Nanobody substitutions against a Roseovarius DUF1488 protein

The target is a DUF1488 domain-containing protein from Roseovarius.

Target sequence: MIIRQFRFDDLRFSSDAEEHRAIAILTTDISTLCLMTSAKLQSDVPPASLAEALAEDALRQIRRMPEYRRQADAVQVAEDAPKEFQRAS

Starting nanobody, numbered sequentially rather than by an antibody scheme: EVQLVESGGGLVQPGRSLTLSCAASGFTVSDALMGWYRQAPGKQRELVAAIYNDNTAYADSVKGRFTISRDNAKNSIYLQMNSLRPEDTALYYCAAFPFDRSSPTYWGQGTQVTVSS

The two are predicted to dock like this:
């Protein structure tokens, strides 16, 4: 599976947890995936750094799914796959 | 304890409709990203539809044919599947991704949908 795009929707920040969360919608070469992502980063983190952290959280979750964890290279990210924010609350 | 119980699957002819139901217990469906995933034999689990707050997301293969909805009073989600095709044949899972990240992801046992003449 090759992930071609990350879209992050419904971005929120919790000051109590110092945690961002978003709905990640991933476009792949074979399917679409949708999951919750989060990153424990301060509220003023640059958007690009936040996008990278949320994308890494999504990858960790996908690679732990039964269909992917048996093969080390089963999940790959396309070169320069965009990581885009859609909406925030 | 958390449970997700799917129902409404069955054998149907192409072009017909089905409604899937998922009853949740042990958490509130409005506090999670709720979704329908499907897995055909020998294939990877893929998104069908998701609902979170007042937003929805759909796989391209089902847009215009399938509709996800949520009933907070019954603590349930639904999948209306119209214009069913043989390629929609799969085991359909209800999934919950709680907004509280200290909670794990939950999956139902699945309900079988078979579209065949």
């Amino acid at each position: 599976m090759i992930i071609r795009q990350f879209r992050f929707d419904d971005l929120r920040f919790s000051s109590d947890a110092e945690e961002h969360r978003a709905i990640a919608i991933l476009t792949t070469d074979i399917s679409t995936l949708c999951l919750m992502t989060s990153a424990k980063l301060q509220s003023d983190v640059p958007p690009a750094s936040l996008a990278e952290a949320l994308a890494e959280d999504a990858l960790r979750q996908i690679r732990r799914m039964p269909e992917y964890r048996r093969q080390a290279d089963a999940v790959q990210v396309a070169e320069d796959a965009p990581k885009e924010f859609q909406r925030a609350s | 304890e958390v449970q997700l119980v799917e129902s409404g699957g069955g054998l149907v002819q192409p072009g017909r409709s089905l409604t899937l139901s998922c009853a949740a217990s042990g958490f509130t469906v409005s506090d999670a990203l709720m979704g329908w995933y499907r897995q055909a034999p020998g294939k990877q689990r893929e998104l069908v539809a998701a609902i979170y707050n007042d937003n929805t997301a759909y796989a391209d293969s089902v847009k215009g044919r399938f509709t996800i909805s949520r009933d907070n009073a019954k603590n349930s989600i639904y999948l209306q599947m119209n214009s069913l095709r043989p390629e929609d044949t799969a085991l359909y899972y209800c999934a919950a991704f709680p907004f509280d990240r200290s909670s794990p992801t939950y999956w139902g046992q699945g309900t079988q949908v078979t579209v065949s003449s």

All structures here are modeled, and every binding outcome is a prediction from a computed interface score, not a measurement.

Trial 1. Changing binder Leu33 to Phe gives much lower predicted affinity than the starting design, which remains the running best. Leu33, in CDR1, rests against target strand residues Ile23, Leu35 and Met36. Phenylalanine is also hydrophobic, but the variant cannot be placed reliably on the target. The larger, rigid ring may not fit in these surroundings.

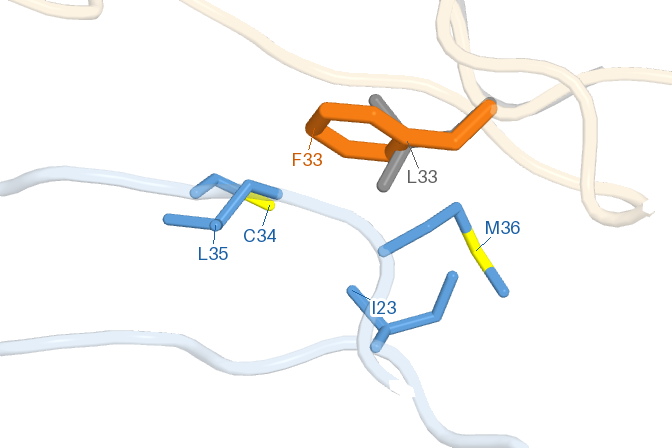
Binder Leu33 to Phe, overlaid on the earlier pose near Ile23, Leu35 and Met36, with the old side chain gray, the new one orange and these target residues blue. These views use one predicted model apiece and draw its polar contacts as dashes; the description keeps to bonds found in a majority of the models.

Trial 2. The substitution of binder Phe99 to Ile is expected to hurt greatly. The CDR3 ring lies against target Arg21 and Met36, and with isoleucine the model finds no dependable binding arrangement. A flat aromatic face probably covers these two long side chains better than a short, branched group can.

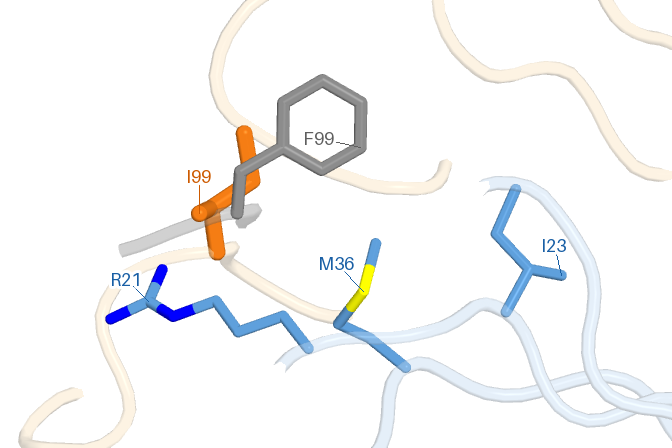
Binder Phe99 to Ile beside target Arg21, Ile23 and Met36.

Trial 3. Binder Tyr52 to Trp is inferior by the score. In CDR2, Tyr52 hydrogen-bonds to target Asp9 and presses against Asp9, Asp10 and Ile23. The variant's placement is uncertain, but tryptophan is bulkier and has no hydroxyl, so it may be unable to combine that packing with the hydrogen bond.

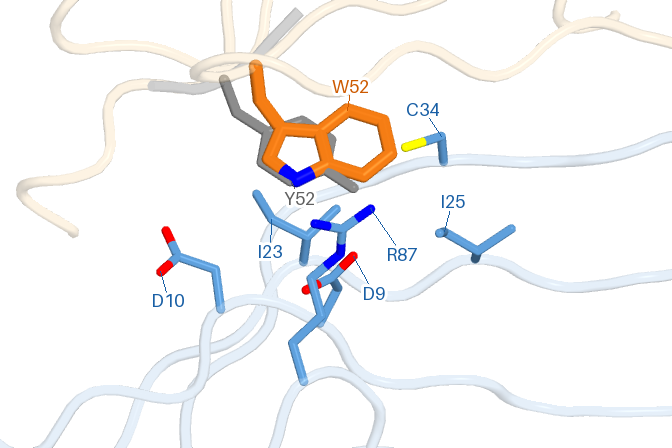
Binder Tyr52 to Trp near target Asp9, Asp10 and Ile23.

Trial 4. With binder Ala50 to Val, predicted affinity is far lower. The methyl group of this CDR2 alanine meets target Cys34, while the valine variant has no trustworthy pose. Two extra methyl groups may be too much where the proteins approach closely.

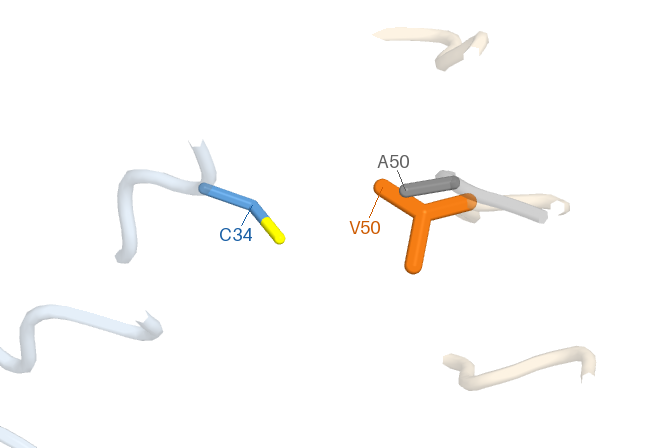
Binder Ala50 to Val opposite target Cys34.

Trial 5. Binder Tyr52 to Phe is far inferior by the score. The substitution removes only the hydroxyl, the side chain's means of bonding to target Asp9, yet the complex is no longer modeled with confidence. Together with trial 3, this suggests that the site needs tyrosine's polar tip as well as a ring.

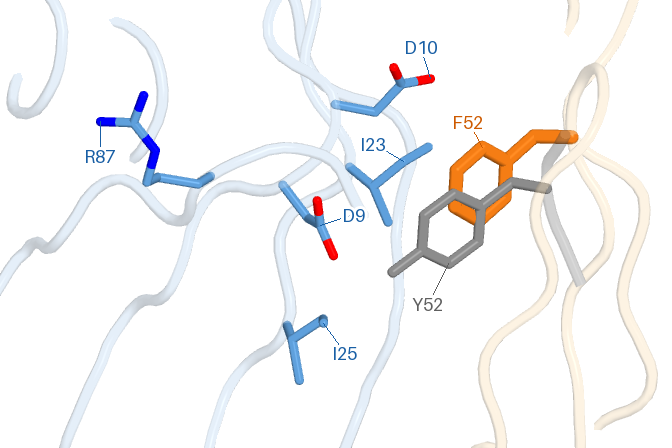
Binder Tyr52 to Phe with target Asp9, Asp10 and Ile23.

Trial 6. Changing binder Arg101 to Tyr is expected to hurt. This CDR3 arginine forms a salt bridge with target Asp57, and both touches and hydrogen-bonds to target Ser38. No reliable pose emerges with tyrosine. Being neutral, it cannot replace the charge pairing, which may account for part of the loss.

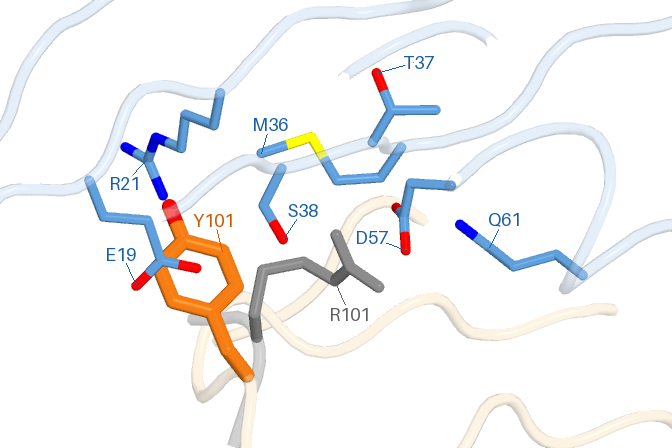
Binder Arg101 to Tyr near target Met36, Ser38 and Asp57.

Trial 7. Three binder substitutions, Leu33 to Asn, Tyr52 to Lys and Phe97 to Val, together give much lower predicted affinity. The original residues cover target Ile23, Leu35 and Met36, and the variant has no well-defined placement. Polar or smaller replacements probably cover this hydrophobic patch poorly, though the loss cannot be assigned to any one of them.

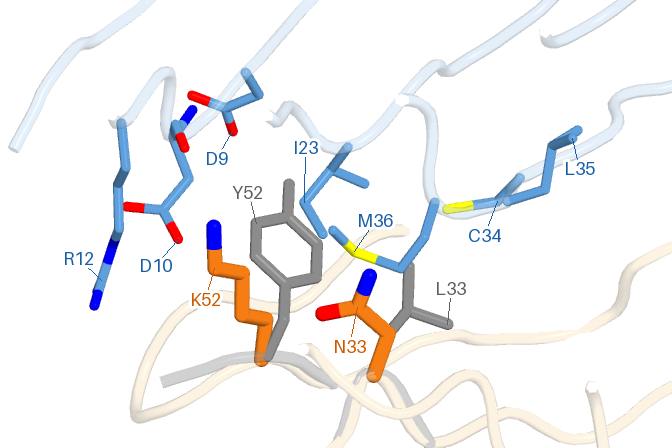
Binder Leu33 to Asn and Tyr52 to Lys, overlaid on the earlier pose near target Asp9, Asp10, Ile23, Leu35 and Met36.

Trial 8. The combination of binder Phe97 to Gln, Ser102 to Thr and Thr105 to Pro, all in CDR3, is superior by the score and becomes the running best. Phe97 lies against target Leu35 and Met36, whereas Gln97 keeps the Met36 contact and adds a hydrogen bond to its backbone. An amide suits a strand whose backbone is open to bonding. Thr102 grazes target Met36, Ser38, Arg60 and Gln61, where serine has no lasting contact, and neither residue at 105 steadily engages the target. Elsewhere, binder Arg45 loses its salt bridge to target Glu67, and binder Asn55 and Arg101 lose hydrogen bonds to target Arg87 and Ser38, respectively. The new backbone bond may help offset these losses, but this trial does not separate the three substitutions.

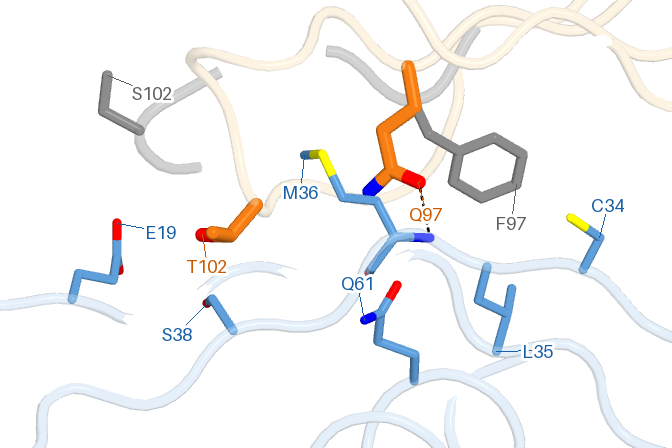
Binder Phe97 to Gln and Ser102 to Thr near target Leu35, Met36, Ser38 and Gln61.

Trial 9. Binder Gln97 to Thr has lower predicted affinity than the new running best. The packing and backbone hydrogen bond with target Met36 disappear, threonine finds no consistent partner, and the binder shifts on the target. Threonine can form hydrogen bonds but is probably too short to make this one.

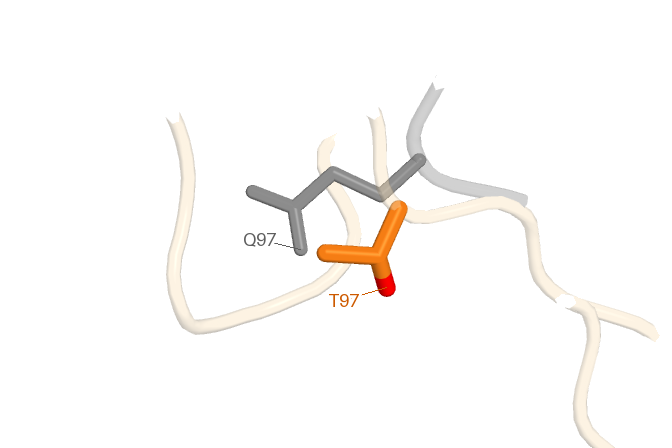
Binder Gln97 to Thr, with the earlier binder overlaid on the new pose and no target residue near enough to draw.

Trial 10. Changing binder Gln97 to Ser is expected to hurt severely. The model cannot settle on a pose, so serine's contacts are unknown. As with threonine, a small hydroxyl side chain seems to lack glutamine's reach toward the backbone of target Met36.

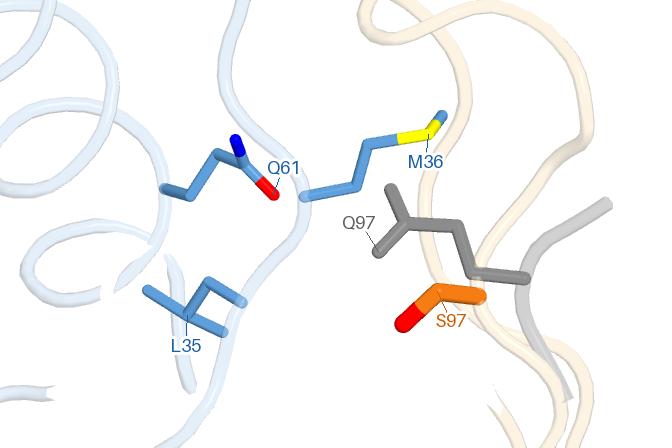
Binder Gln97 to Ser, overlaid on the earlier pose beside target Leu35, Met36 and Gln61.

Trial 11. Binder Gln97 to Leu is far inferior by the score. Leucine is closer to glutamine in size, but its side chain cannot hydrogen-bond to target Met36, and the variant's position is unresolved. Filling the space is apparently not enough without a polar end.

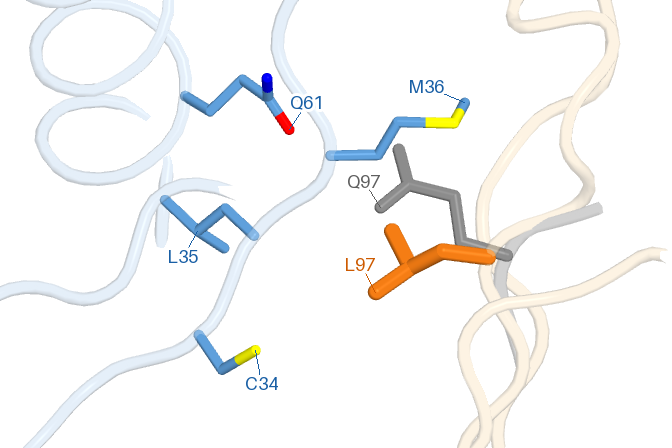
Binder Gln97 to Leu, overlaid on the earlier pose beside target Cys34, Leu35, Met36 and Gln61.

Trial 12. With binder Arg101 to Trp, predicted affinity is lower. In the running best, Arg101 only brushes target Met36, while tryptophan spreads across target Arg21, Met36, Thr37 and Ser38. Binder Phe99, however, loses its contact with Arg21, so the new ring may gain surface at its neighbor's expense. Loss of the positive charge could also matter, since the tyrosine of trial 6 removes it too.

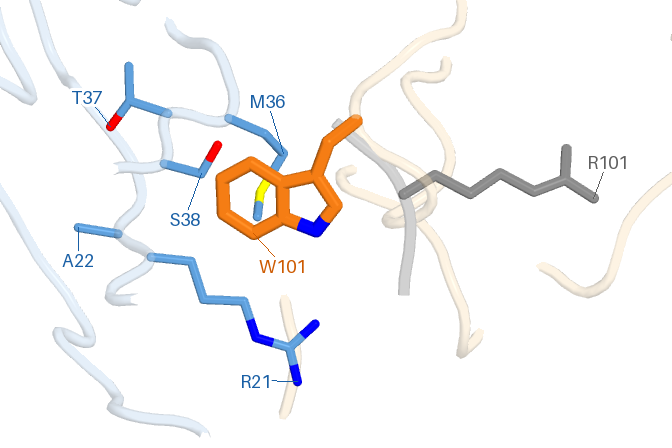
Binder Arg101 to Trp near target Arg21, Met36, Thr37 and Ser38.

Trial 13. The substitution of binder Ala50 to Ser is expected to hurt greatly. Alanine sits against target Cys34, and adding a hydroxyl leaves no credible model of the complex. Serine and valine differ in polarity but are both larger than alanine, which points to limited room at this position.

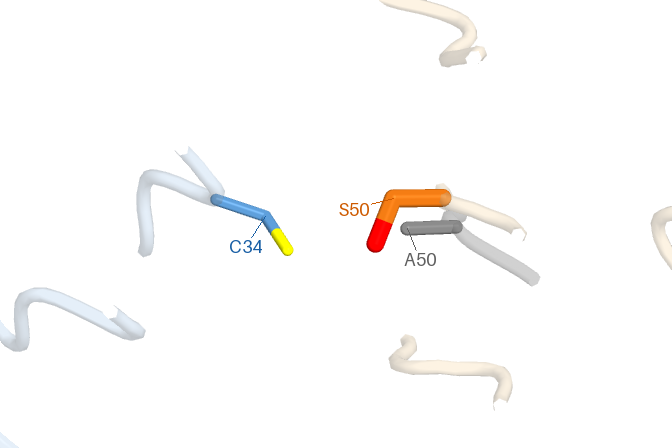
Binder Ala50 to Ser opposite target Cys34.

Trial 14. Binder Gln97 to Tyr gives much lower predicted affinity. The variant cannot be positioned with confidence, and its rigid ring may hold the hydroxyl away from the target Met36 backbone that glutamine reaches. The replacements tried here suggest that glutamine's length, flexibility and amide are useful in combination.

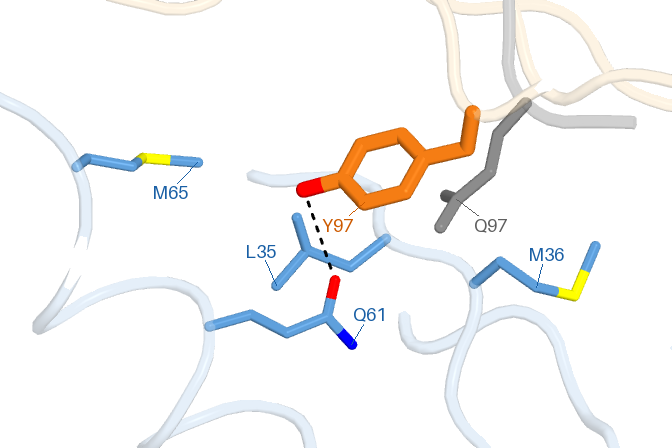
Binder Gln97 to Tyr near target Leu35, Met36, Gln61 and Met65.

Trial 15. Binder Leu33 to Phe is superior by the score and joins the running best. Phe33 keeps leucine's contacts with target Ile23, Cys34 and Leu35 but gives up Met36. In the binder framework, Gln44 now meets target Glu67, while Arg45 touches target Met65 and regains its salt bridge to Glu67. Binder Ala50 loses contact with target Cys34. The same substitution is strongly unfavorable in trial 1, and the two backgrounds differ only by the three CDR3 changes. One plausible reading is that replacing Phe97 leaves room for another ring on the same target patch.

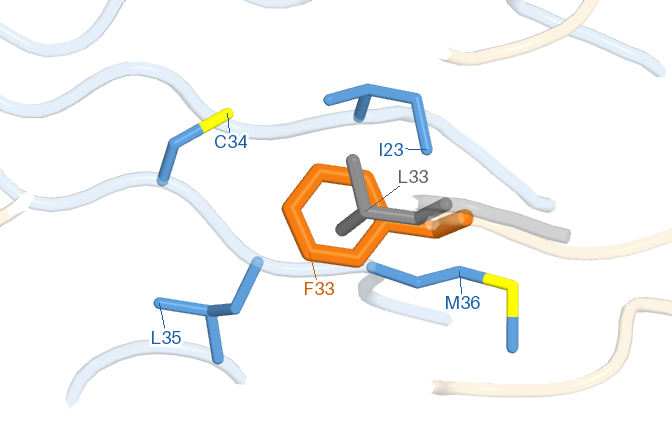
Binder Leu33 to Phe with target Ile23, Cys34, Leu35 and Met36.

Trial 16. Changing binder Pro104 to Asp is expected to help, and it is carried into the running best. The CDR3 proline only skims target Gln61. Aspartate forms salt bridges with target Arg60 and Arg64 and also rests against Arg64. These arginines lie about one helical turn apart, presenting a positive patch to the carboxylate, which likely explains the gain. Binder Arg45 also trades its packing with target Met65 for packing with Glu67.

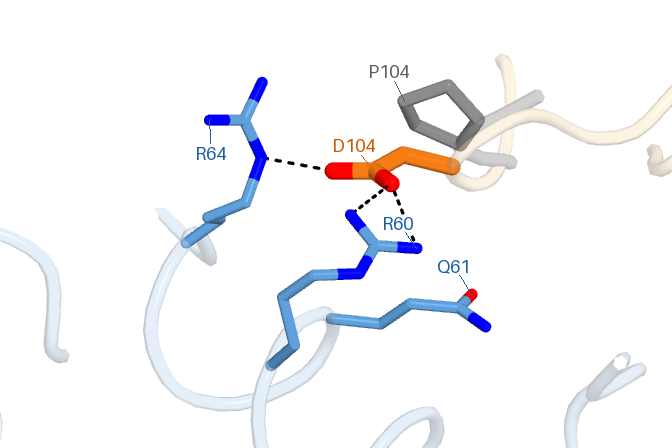
Binder Pro104 to Asp beside target Arg60, Gln61 and Arg64.

Trial 17. Together, binder Phe33 to Lys, Tyr52 to Ile and Pro98 to Met are far inferior by the score. No convincing pose remains. Lysine would bring a charge to target Ile23, Cys34 and Leu35, and isoleucine cannot keep tyrosine's bond to target Asp9. Pro98 makes only slight contact with target Met36 but may shape CDR3. Any of the three could contribute.

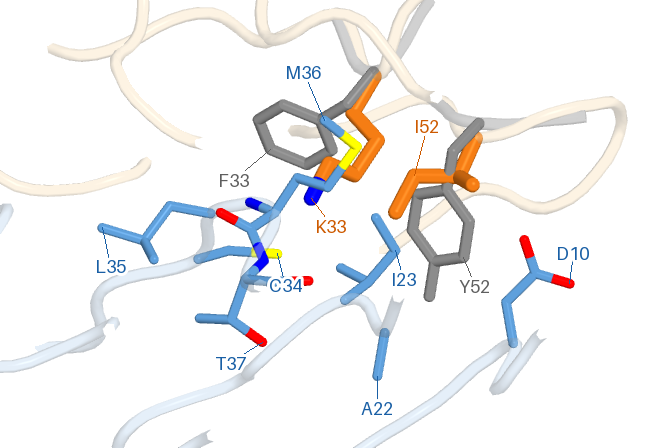
Binder Phe33 to Lys and Tyr52 to Ile, overlaid on the earlier pose near target Asp10, Ile23, Cys34 and Leu35.

Trial 18. With binder Phe99 to Gln, predicted affinity is far lower. The ring's packing against target Arg21 and Met36 gives way to a hydrogen bond from the binder backbone to Arg21. Binder Leu47 also loses contact with target Leu33, as does binder Tyr52 with target Asp10. As in trial 2, the aromatic surface appears important, and a new hydrogen bond does not make up for it.

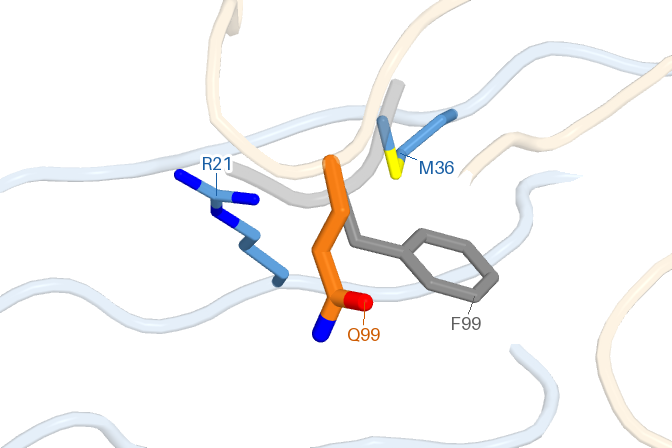
Binder Phe99 to Gln beside target Arg21 and Met36.

The best design overall is that of trial 16, with much higher predicted affinity than the start and a confidently modeled interface. It carries Leu33 to Phe, Phe97 to Gln, Ser102 to Thr, Pro104 to Asp and Thr105 to Pro.

Final nanobody: EVQLVESGGGLVQPGRSLTLSCAASGFTVSDAFMGWYRQAPGKQRELVAAIYNDNTAYADSVKGRFTISRDNAKNSIYLQMNSLRPEDTALYYCAAQPFDRTSDPYWGQGTQVTVSS

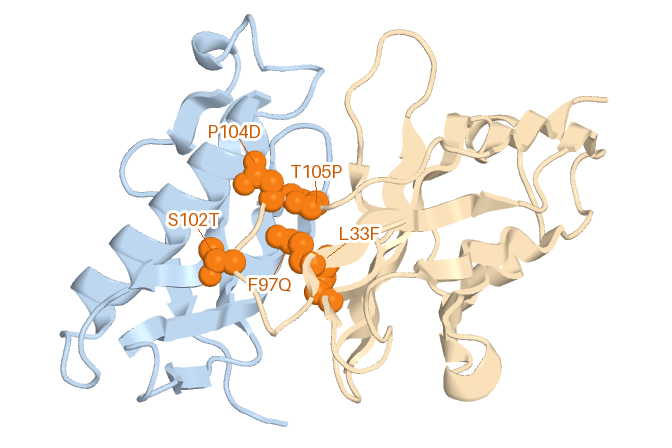
The final complex, with the target pale blue, the binder pale orange and the side chains that differ from the start as orange spheres.

The predictions favor a binder that covers the target's hydrophobic strands and pairs with the polar groups around them. At binder position 97 they favor glutamine, which in the final model hydrogen-bonds to the target's Met36 backbone and to Gln61. With the revised CDR3 in place, binder Phe33 suits target Ile23, Cys34 and Leu35. Binder Phe99 supplies a ring for target Arg21 and Met36, and binder Tyr52 supplies both a ring for target Ile23 and a hydroxyl for Asp9. An acidic side chain at binder position 104 complements target Arg60 and Arg64.

Other modeled contacts support the interface, though none is tested alone. In the binder framework, Tyr37 and Leu47 bond to the target backbone at Cys34 and Thr32, Arg45 pairs with target Glu67, and Gln44 and Trp107 lie against target Tyr68 and Met65. Binder Asn53 and Thr102 hydrogen-bond to target Asp10 and Glu19, respectively.

On the binder, the predictions disfavor enlarging Ala50, removing the hydroxyl of Tyr52 or the ring of Phe99, putting an aromatic residue at 101, and replacing Gln97 with a short, purely hydrophobic or aromatic side chain. They also favor judging each substitution with its neighbors, since Phe33 is expected to hurt with the original CDR3 and to help with the revised one.